# Swapping side chains on a minibinder for a Pseudomonas thioesterase

The binder covers exposed strand edges and neighbouring helices on a putative acyl-CoA thioesterase II from the Pseudomonas syringae group. All structures and binding effects here are computed, not measured, and may be mistaken.

Target sequence: MLGRAVQNGEVMTLIQGSFGAARESMIAVAAQPAPDLTPLEHCPELPFVSGLMPDYLRFMDVRWALGGMPYSNTPSPAIGGYVRFRDEQQARPLSEAYILALVDTWPPAILPHLNKPAPGSSLTWTIEFVQPQPALDTLQWCSYRAVIEHASDGYGHTAAALWSPEGELIAISRQTVTVFG

Starting binder, 74 residues: HRIIIDVPDPGGDPANAIRIEIESDNPDDTAEALVLVDPDDPDSQRRVHVAFSRPGARYGTIQMTQLRPQFLFN

Structure prediction before any mutation:
């Protein structure tokens, strides 16, 4: 499947979907385990602050467990924690569109290395959905970890993943971002 | 097979509406859009997530490429 996001007559984003059927294989490798994170009850809430963060974050419930906040001058190889939709939302099945939102909630893992805000943009983003998908809803806590693989010359490369409340691998994420700072 | 998803501007400006145009060679393919927006704020920023689905698929990947740079924090 091939998609385009168009605004004001301009193509802003290209979207590609790739699919495959199951078949028998001699190859089996266990999924990457969920990270060993600070327990949820000990993690600070990321409060929504209108005007200081993107508006869509008002719908997201985030607990920070690993690494520093954006622009905190906290050089760390990773960020992570727990994420769900806020509990004032009606619980819905956690479809792939909602999983994209859970992953996209998190800032680029390189931003904590800065000591002040800087402009930036996503360049490419790839999500791979891992089967079998657990039956979850939008109010359950998923865990997240993003690792910086390399950053230089205004570009950052990260590998991330999302896990279910039971530590099942749900999705793998790769992103390249550019940051002017 | 073609799927169109229209995402209106909260403030009603047609130049800011987003159209998502999807083409597939499989008539069973579908798309789901999640639009995160404050419906009561005409200045609300939209965040749009589009997932493609093929019934019976074991493997699924979505790749996005930005053709126009955007700030990571709006």
């Amino acid at each position: 499947m091939l998609g385009r996001a168009v605004q004001n007559g301009e193509v802003m984003t290209l979207i590609q979907g790739s699919f495959g059927a199951a078949r028998e294989s001699m190859i089996a490798v266990a999924a990457q385990p969920a990270p060993d994170l600070t327990p949820l009850e000990h993690c600070p809430e990321l409060p929504f602050v209108s005007g200081l963060m993107p508006d869509y974050l008002r719908f997201m419930d985030v607990r920070w467990a690993l690494g520093g906040m954006p622009y905190s001058n906290t050089p760390s190889p990773a960020i992570g924690g727990y994420v769900r939709f806020r509990d004032e939302q009606q619980a819905r099945p956690l479809s792939e569109a909602y999983i994209l939102a859970l992953v996209d909630t998190w800032p680029p893992a390189i931003l904590p290395h800065l000591n002040k805000p800087a402009p930036g943009s996503s360049l490419t983003w790839t999500i791979e959905f891992v089967q079998p998908q657990p039956a979850l809803d939008t109010l359950q806590w998923c865990s997240y970890r993003a690792v910086i693989e390399h950053a230089s010359d205004g570009y950052g490369h990260t590998a991330a993943a999302l896990w279910s409340p039971e530590g099942e691998l749900i999705a793998i994420s790769r992103q390249t971002v550019t940051v002017f700072g | 097979h073609r799927i169109i998803i229209d995402v209106p501007d909260p403030g009603g400006d047609p130049a800011n509406a987003i159209r998502i145009e999807i083409e597939s060679d499989n008539p069973d393919d579908t798309a789901e859009a999640l639009v995160l927006v404050d419906p009561d704020d005409p200045d609300s920023q939209r965040r749009v997530h589009v997932a493609f689905s093929r019934p019976g698929a074991r493997y699924g990947t979505i790749q996005m490429t930005q053709l126009r740079p955007q700030f990571l924090f709006n």

Each variant is compared with its parent, the best design so far.

## F52L+R54K

Does F52L+R54K compromise binding?

Result: No, it strengthens predicted binding, and this variant becomes the parent. On binder strand 4, Phe52 lies against target Met1, Ile15, Gln16, Gly17 and Phe19, whereas leucine keeps only Met1. Loop residue 54 stays positive and rests on target Phe19. These contacts do not explain the gain, and neither swap can be credited alone.

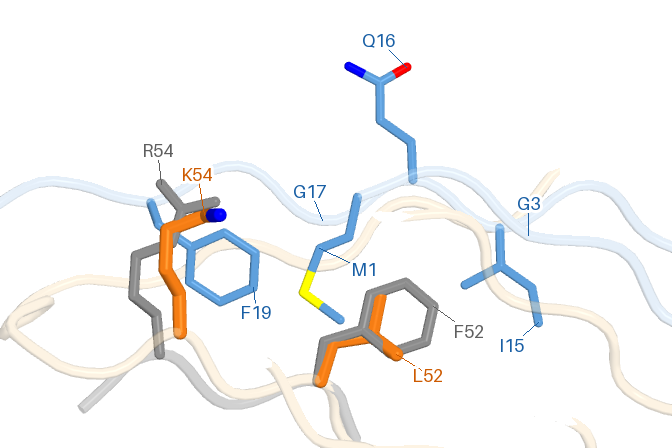
F52L+R54K, with old side chains gray, new ones orange, and target residues including Met1, Ile15 and Phe19 blue. Here and below, any dashes link polar atoms that lie close in one sampled model; the text follows the consensus of the predictions, so the two can differ.

## R46P+K54R+M64Q

What happens to affinity with R46P+K54R+M64Q?

Result: Predicted affinity holds about steady, and the parent stays. On binder strand 5, Gln64 loses methionine's contact with target Thr13 but keeps Ile15 and the backbone hydrogen bond to Trp125, which may explain why a polar replacement is tolerated. In the binder's loops, position 46 has little contact to lose, and Arg54 still meets target Phe19.

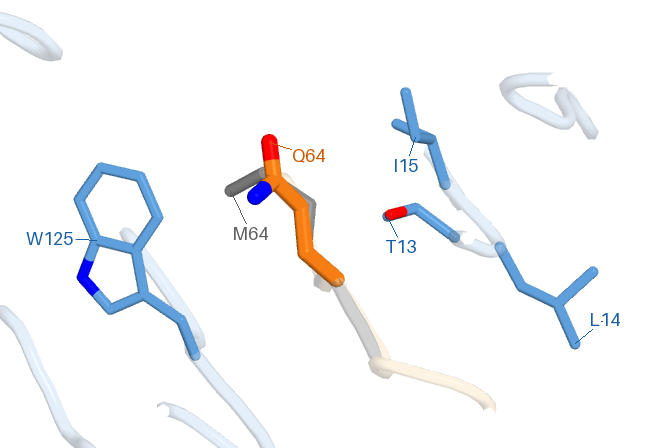
M64Q beside target Thr13, Ile15 and Trp125.

## K54E+Q70R

What is the binding consequence of K54E+Q70R?

Result: Reduced binding is predicted, so the parent stays. Binder Glu54 reverses a charge while keeping target Phe19 and adding Met1. In the binder's tail, Arg70 reaches target Met12 but loses the backbone-to-backbone bond with Ser121. Either the charge reversal or that lost bond could be responsible.

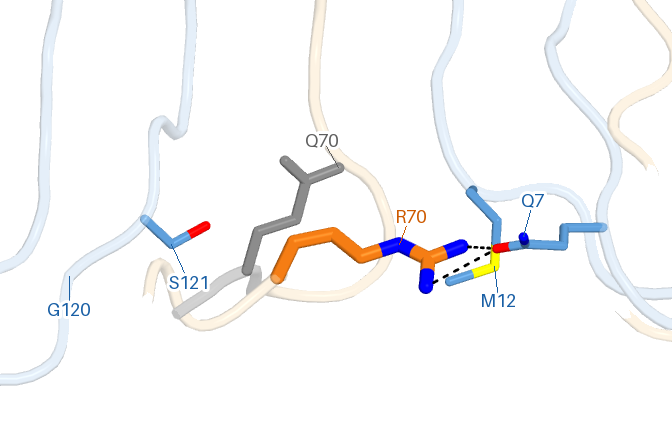
Q70R near target Met12, Gly120 and Ser121.

## A17G+L52F+G60L+T65I

Good or bad for binding: A17G+L52F+G60L+T65I?

Result: Neither, by prediction, and the parent is kept. Binder Phe52 regains its broad footprint, and Leu60 on strand 5 adds nonpolar contact with target Phe19 and Phe129. Binder Ile65 keeps the backbone bond to target Leu14, while loop position 17 remains peripheral. The added packing brings no clear net benefit.

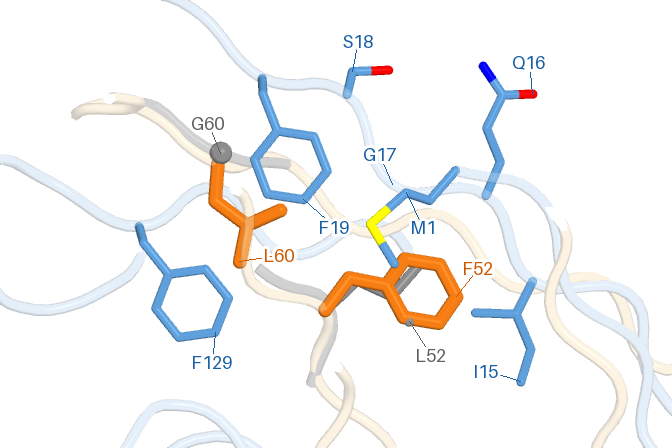
L52F+G60L among target Met1, Ile15, Phe19 and Phe129.

## V50Y+Y59Q

Does V50Y+Y59Q retain, exceed or fall short of the parent's binding?

Result: Its modelled binding falls short, and it is dropped. Tyr50 on binder strand 4 gains contact with target Ile15. On strand 5, Gln59 keeps the backbone bond to target Gly20 but loses tyrosine's packing against Ala22 and Gln131. Losing that ring may be the cost, though bulk at 50 could also matter.

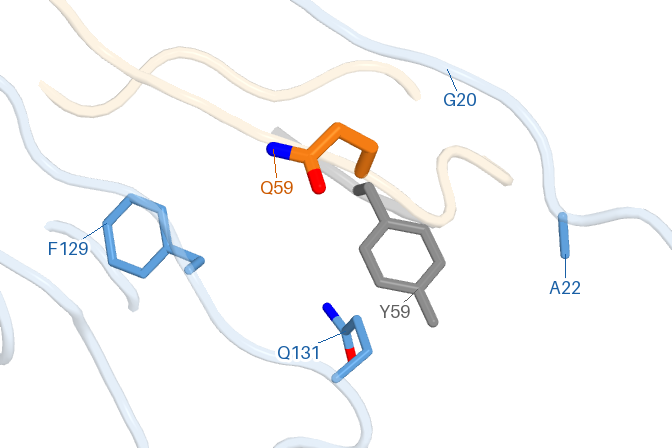
Y59Q beside target Gly20, Ala22 and Gln131.

## E21I+V37T+A51L

Does E21I+V37T+A51L compromise binding?

Result: Yes, predicted binding suffers, and the parent stays. Ile21 on binder strand 2 cannot form glutamate's salt bridge with target Arg4. Leu51 on strand 4 extends beyond target Glu96 and Ala97 to Leu100 and Phe129, while binder Glu32 and Leu34 lose contacts nearby, possibly through crowding. Binder loop position 37 remains marginal.

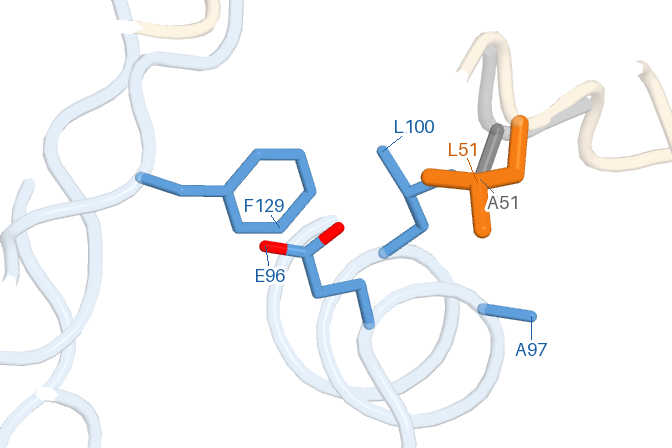
A51L among target Glu96, Ala97, Leu100 and Phe129.

## I20V+H49V

What happens to affinity when I20V+H49V is introduced?

Result: Computed affinity falls, so neither swap is kept. His49 on binder strand 4 hydrogen-bonds to target Asp104 and touches Leu100, Ala101 and Trp125. Valine, smaller and nonpolar, keeps only Leu100 and Ala101. That loss seems the likelier cause, since binder position 20 only grazes the target either way.

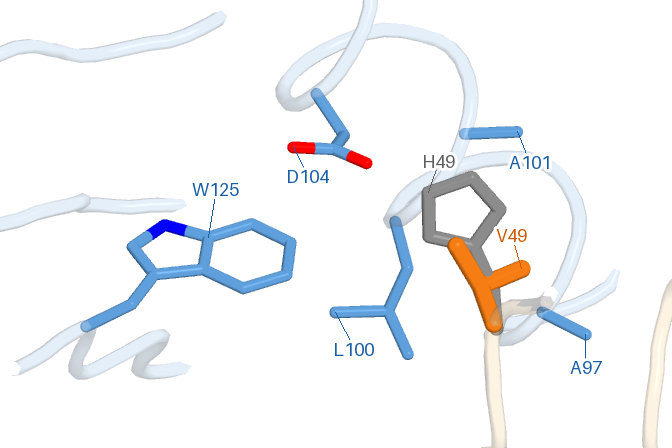
H49V facing target Leu100, Ala101, Asp104 and Trp125.

## L34K+R58Q

How would you summarise the effect of L34K+R58Q?

Result: Predicted binding is essentially unaltered, and the parent stays. Lys34 on binder strand 3 keeps leucine's contacts with target Phe85, Ala97 and Tyr98, presumably through its hydrocarbon stem. Gln58 on strand 5 preserves the bonds to target Gly20 and Gln131 and adds one to the Ala22 backbone.

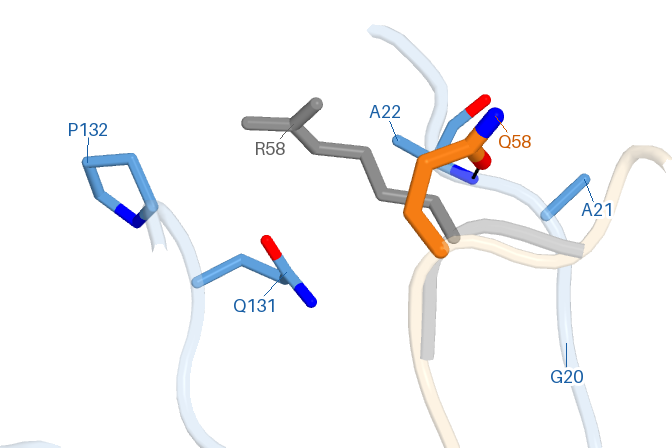
R58Q beside target Gly20, Ala22 and Gln131.

## L34F+L52W+R58Y

Good or bad for binding: L34F+L52W+R58Y?

Result: Very bad, by prediction, and the variant is dropped. Binder Phe34 trades target Ala97 for Ala101, Trp52 adds target Ile15 and Phe19, and Tyr58 adds target Ala21. Three new aromatic side chains may be hard to accommodate, but the contacts do not explain so large a fall.

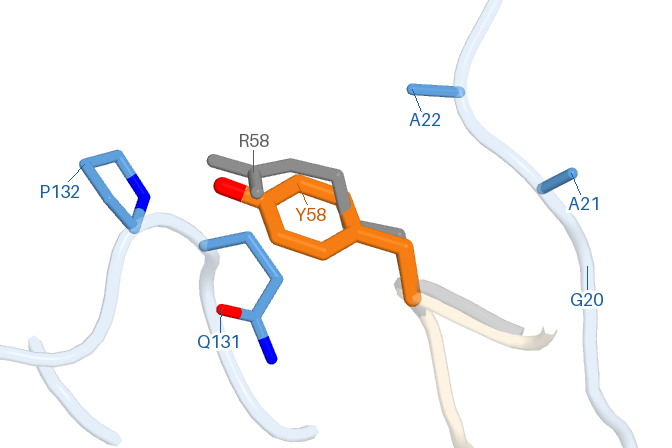
R58Y beside target Ala21, Ala22 and Gln131.

## G60Y+M64Q+L72E

Does G60Y+M64Q+L72E retain, exceed or fall short of the parent's binding?

Result: It exceeds it in the prediction and becomes the parent. Binder Tyr60 keeps glycine's backbone bond to target Phe129 and adds packing against Phe19, Glu96 and Phe129. Binder Gln64 loses methionine's packing but keeps its backbone bond, while Glu72 in the tail lets go of target Gly120. A ring suited to the two target phenylalanines is a plausible reason for the gain, though no variant isolates it.

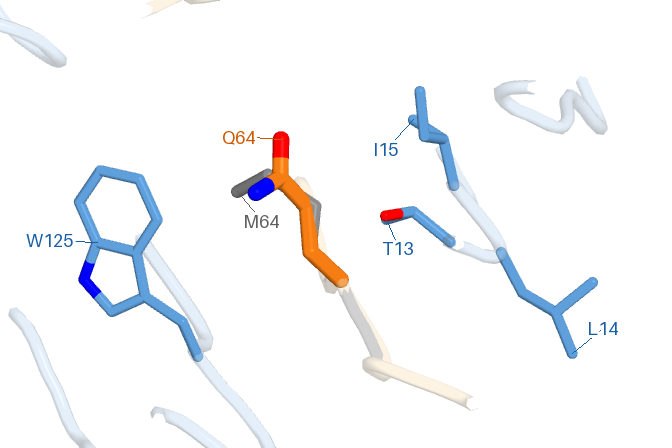
M64Q near target Thr13, Leu14, Ile15 and Trp125.

## Q45Y+K54H+L67R

Does Q45Y+K54H+L67R compromise binding?

Result: Yes, predicted binding drops sharply, and the parent stays. All three swaps lie in binder loops. Leu67 nestles against target Val11, Met12 and Leu14 and bonds to the Met12 backbone. Arginine loses nearly all of this, probably because its charge suits the nonpolar patch poorly. Binder Tyr45 also abandons target Asp55 for Tyr56, while His54 keeps target Phe19.

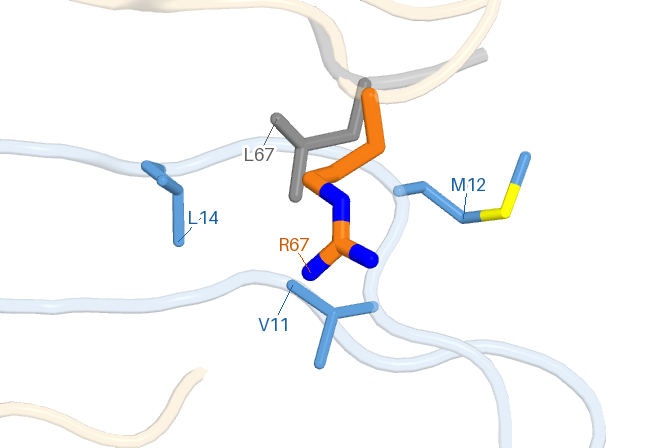
L67R beside target Val11, Met12 and Leu14.

## V37L+D38Q+R47L+Q63V

What happens to affinity with V37L+D38Q+R47L+Q63V?

Result: Modelled affinity falls steeply, and the swaps are discarded. Binder loop residue 38 exchanges its salt bridge with target Arg58 for a hydrogen bond, and Leu47 on strand 4 loses the bridge to target Asp104. Removing both charge pairs probably outweighs the new contact between binder Val63 and target Thr126. Binder position 37 stays peripheral.

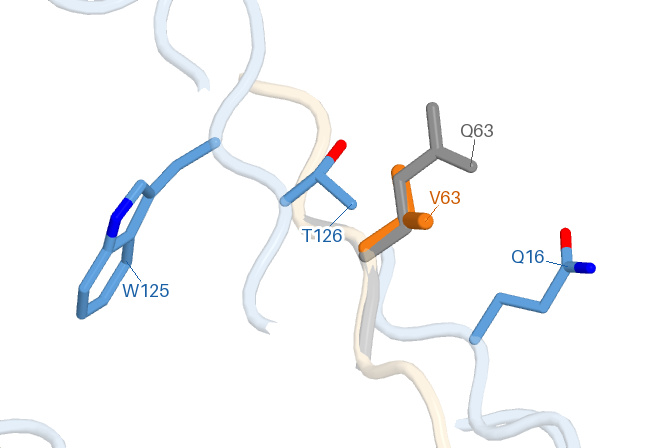
Q63V near target Gln16, Trp125 and Thr126.

## I3T+E23F+A51G

What is the binding consequence of I3T+E23F+A51G?

Result: Binding is expected to be about the same, so the parent stays. Phe23 on binder strand 2 retains the backbone bond to target Leu2, and binder position 3 has little contact to lose. Binder Gly51 gives up most of alanine's contact with target Glu96 and Ala97, suggesting that this packing is dispensable.

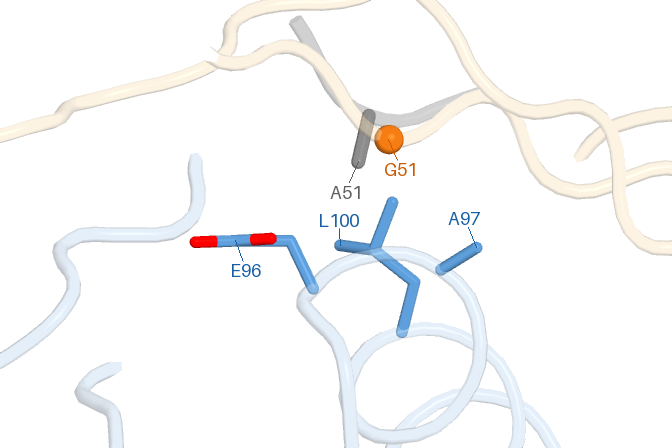
A51G facing target Glu96, Ala97 and Leu100.

## D43R+L52F+R58T+F71H

Good or bad for binding: D43R+L52F+R58T+F71H?

Result: Good, by prediction, and this variant becomes the parent. Binder Phe52 adds target Ile15, Gln16 and Gly17 to the Met1 and Phe19 that leucine now touches. Binder Thr58 keeps its backbone bonds but stops packing against target Gln131, and loop positions 43 and 71 remain marginal. Phe52 may help here, but an earlier variant improves while removing it and another restores it without benefit.

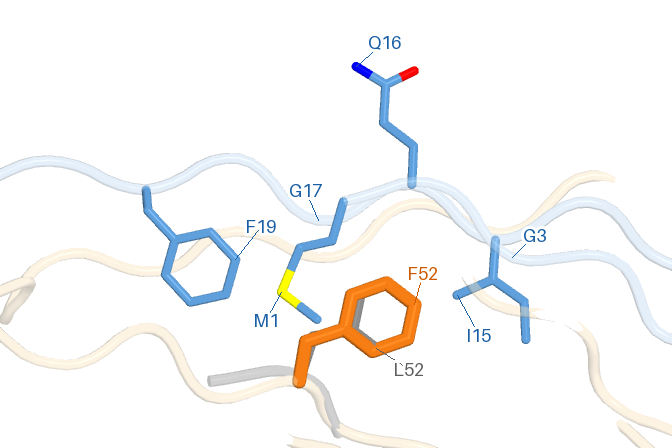
L52F among target Met1, Ile15, Gln16, Gly17 and Phe19.

## E21H+R47E

Does E21H+R47E retain, exceed or fall short of the parent's binding?

Result: Its predicted binding falls short, and the parent stays. Binder Glu47 puts a negative charge beside target Asp104 in place of a salt bridge, and binder His49 loses its hydrogen bond to that aspartate. Repulsion is a likely cause, though not isolated. Binder His21 keeps the backbone bond to target Arg4 and adds contact with Val6.

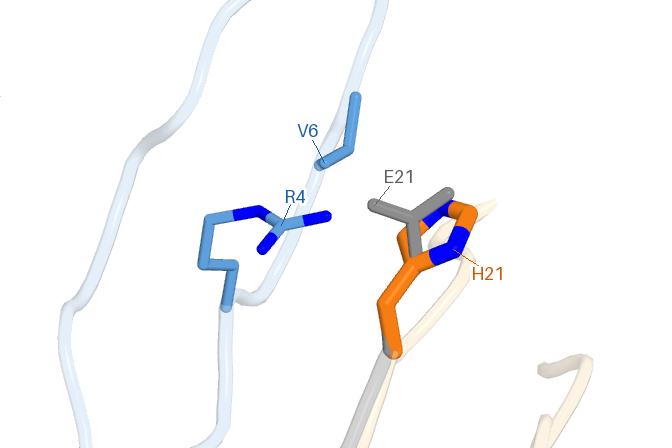
E21H beside target Arg4 and Val6.

## What this target wants from a binder

The best design carries D43R+R54K+R58T+G60Y+M64Q+F71H+L72E and is predicted to bind far better than the start.

Final sequence: HRIIIDVPDPGGDPANAIRIEIESDNPDDTAEALVLVDPDDPRSQRRVHVAFSKPGATYYTIQQTQLRPQHEFN

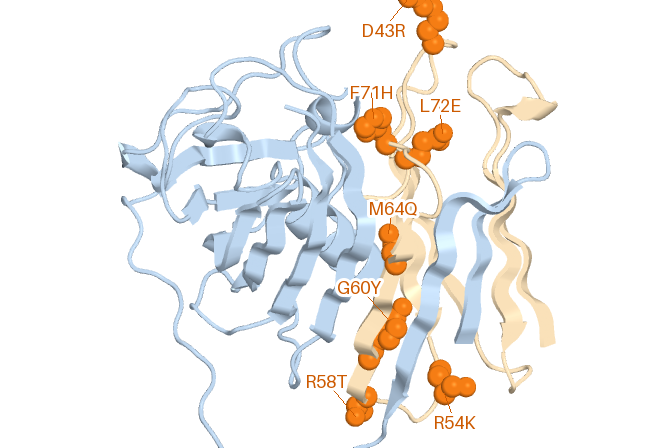
The final complex, with the target pale blue, the binder pale orange and side chains that differ from the start as orange spheres.

The predictions favor backbone pairing along binder strands 2 and 5, supported by well-matched side chains. Because swaps come in groups, each preference is an inference. On the binder, keep positive Arg47 and hydrogen-bonding His49 facing target Asp104, acidic Asp38 facing target Arg58, and nonpolar Leu67 on target Val11, Met12 and Leu14. Tyrosines suit binder positions 59 and 60, and position 52 accepts phenylalanine or leucine. Positions 58 and 64 tolerate polar replacements that preserve their backbone bonds.

The predictions disfavor removing the charge pairs at binder positions 38 and 47, placing an acid at 47, or putting arginine at 67. Replacing Glu21, enlarging Ala51 and crowding in aromatics at 34, 52 and 58 together also accompany weaker predicted binding, even where new contacts form.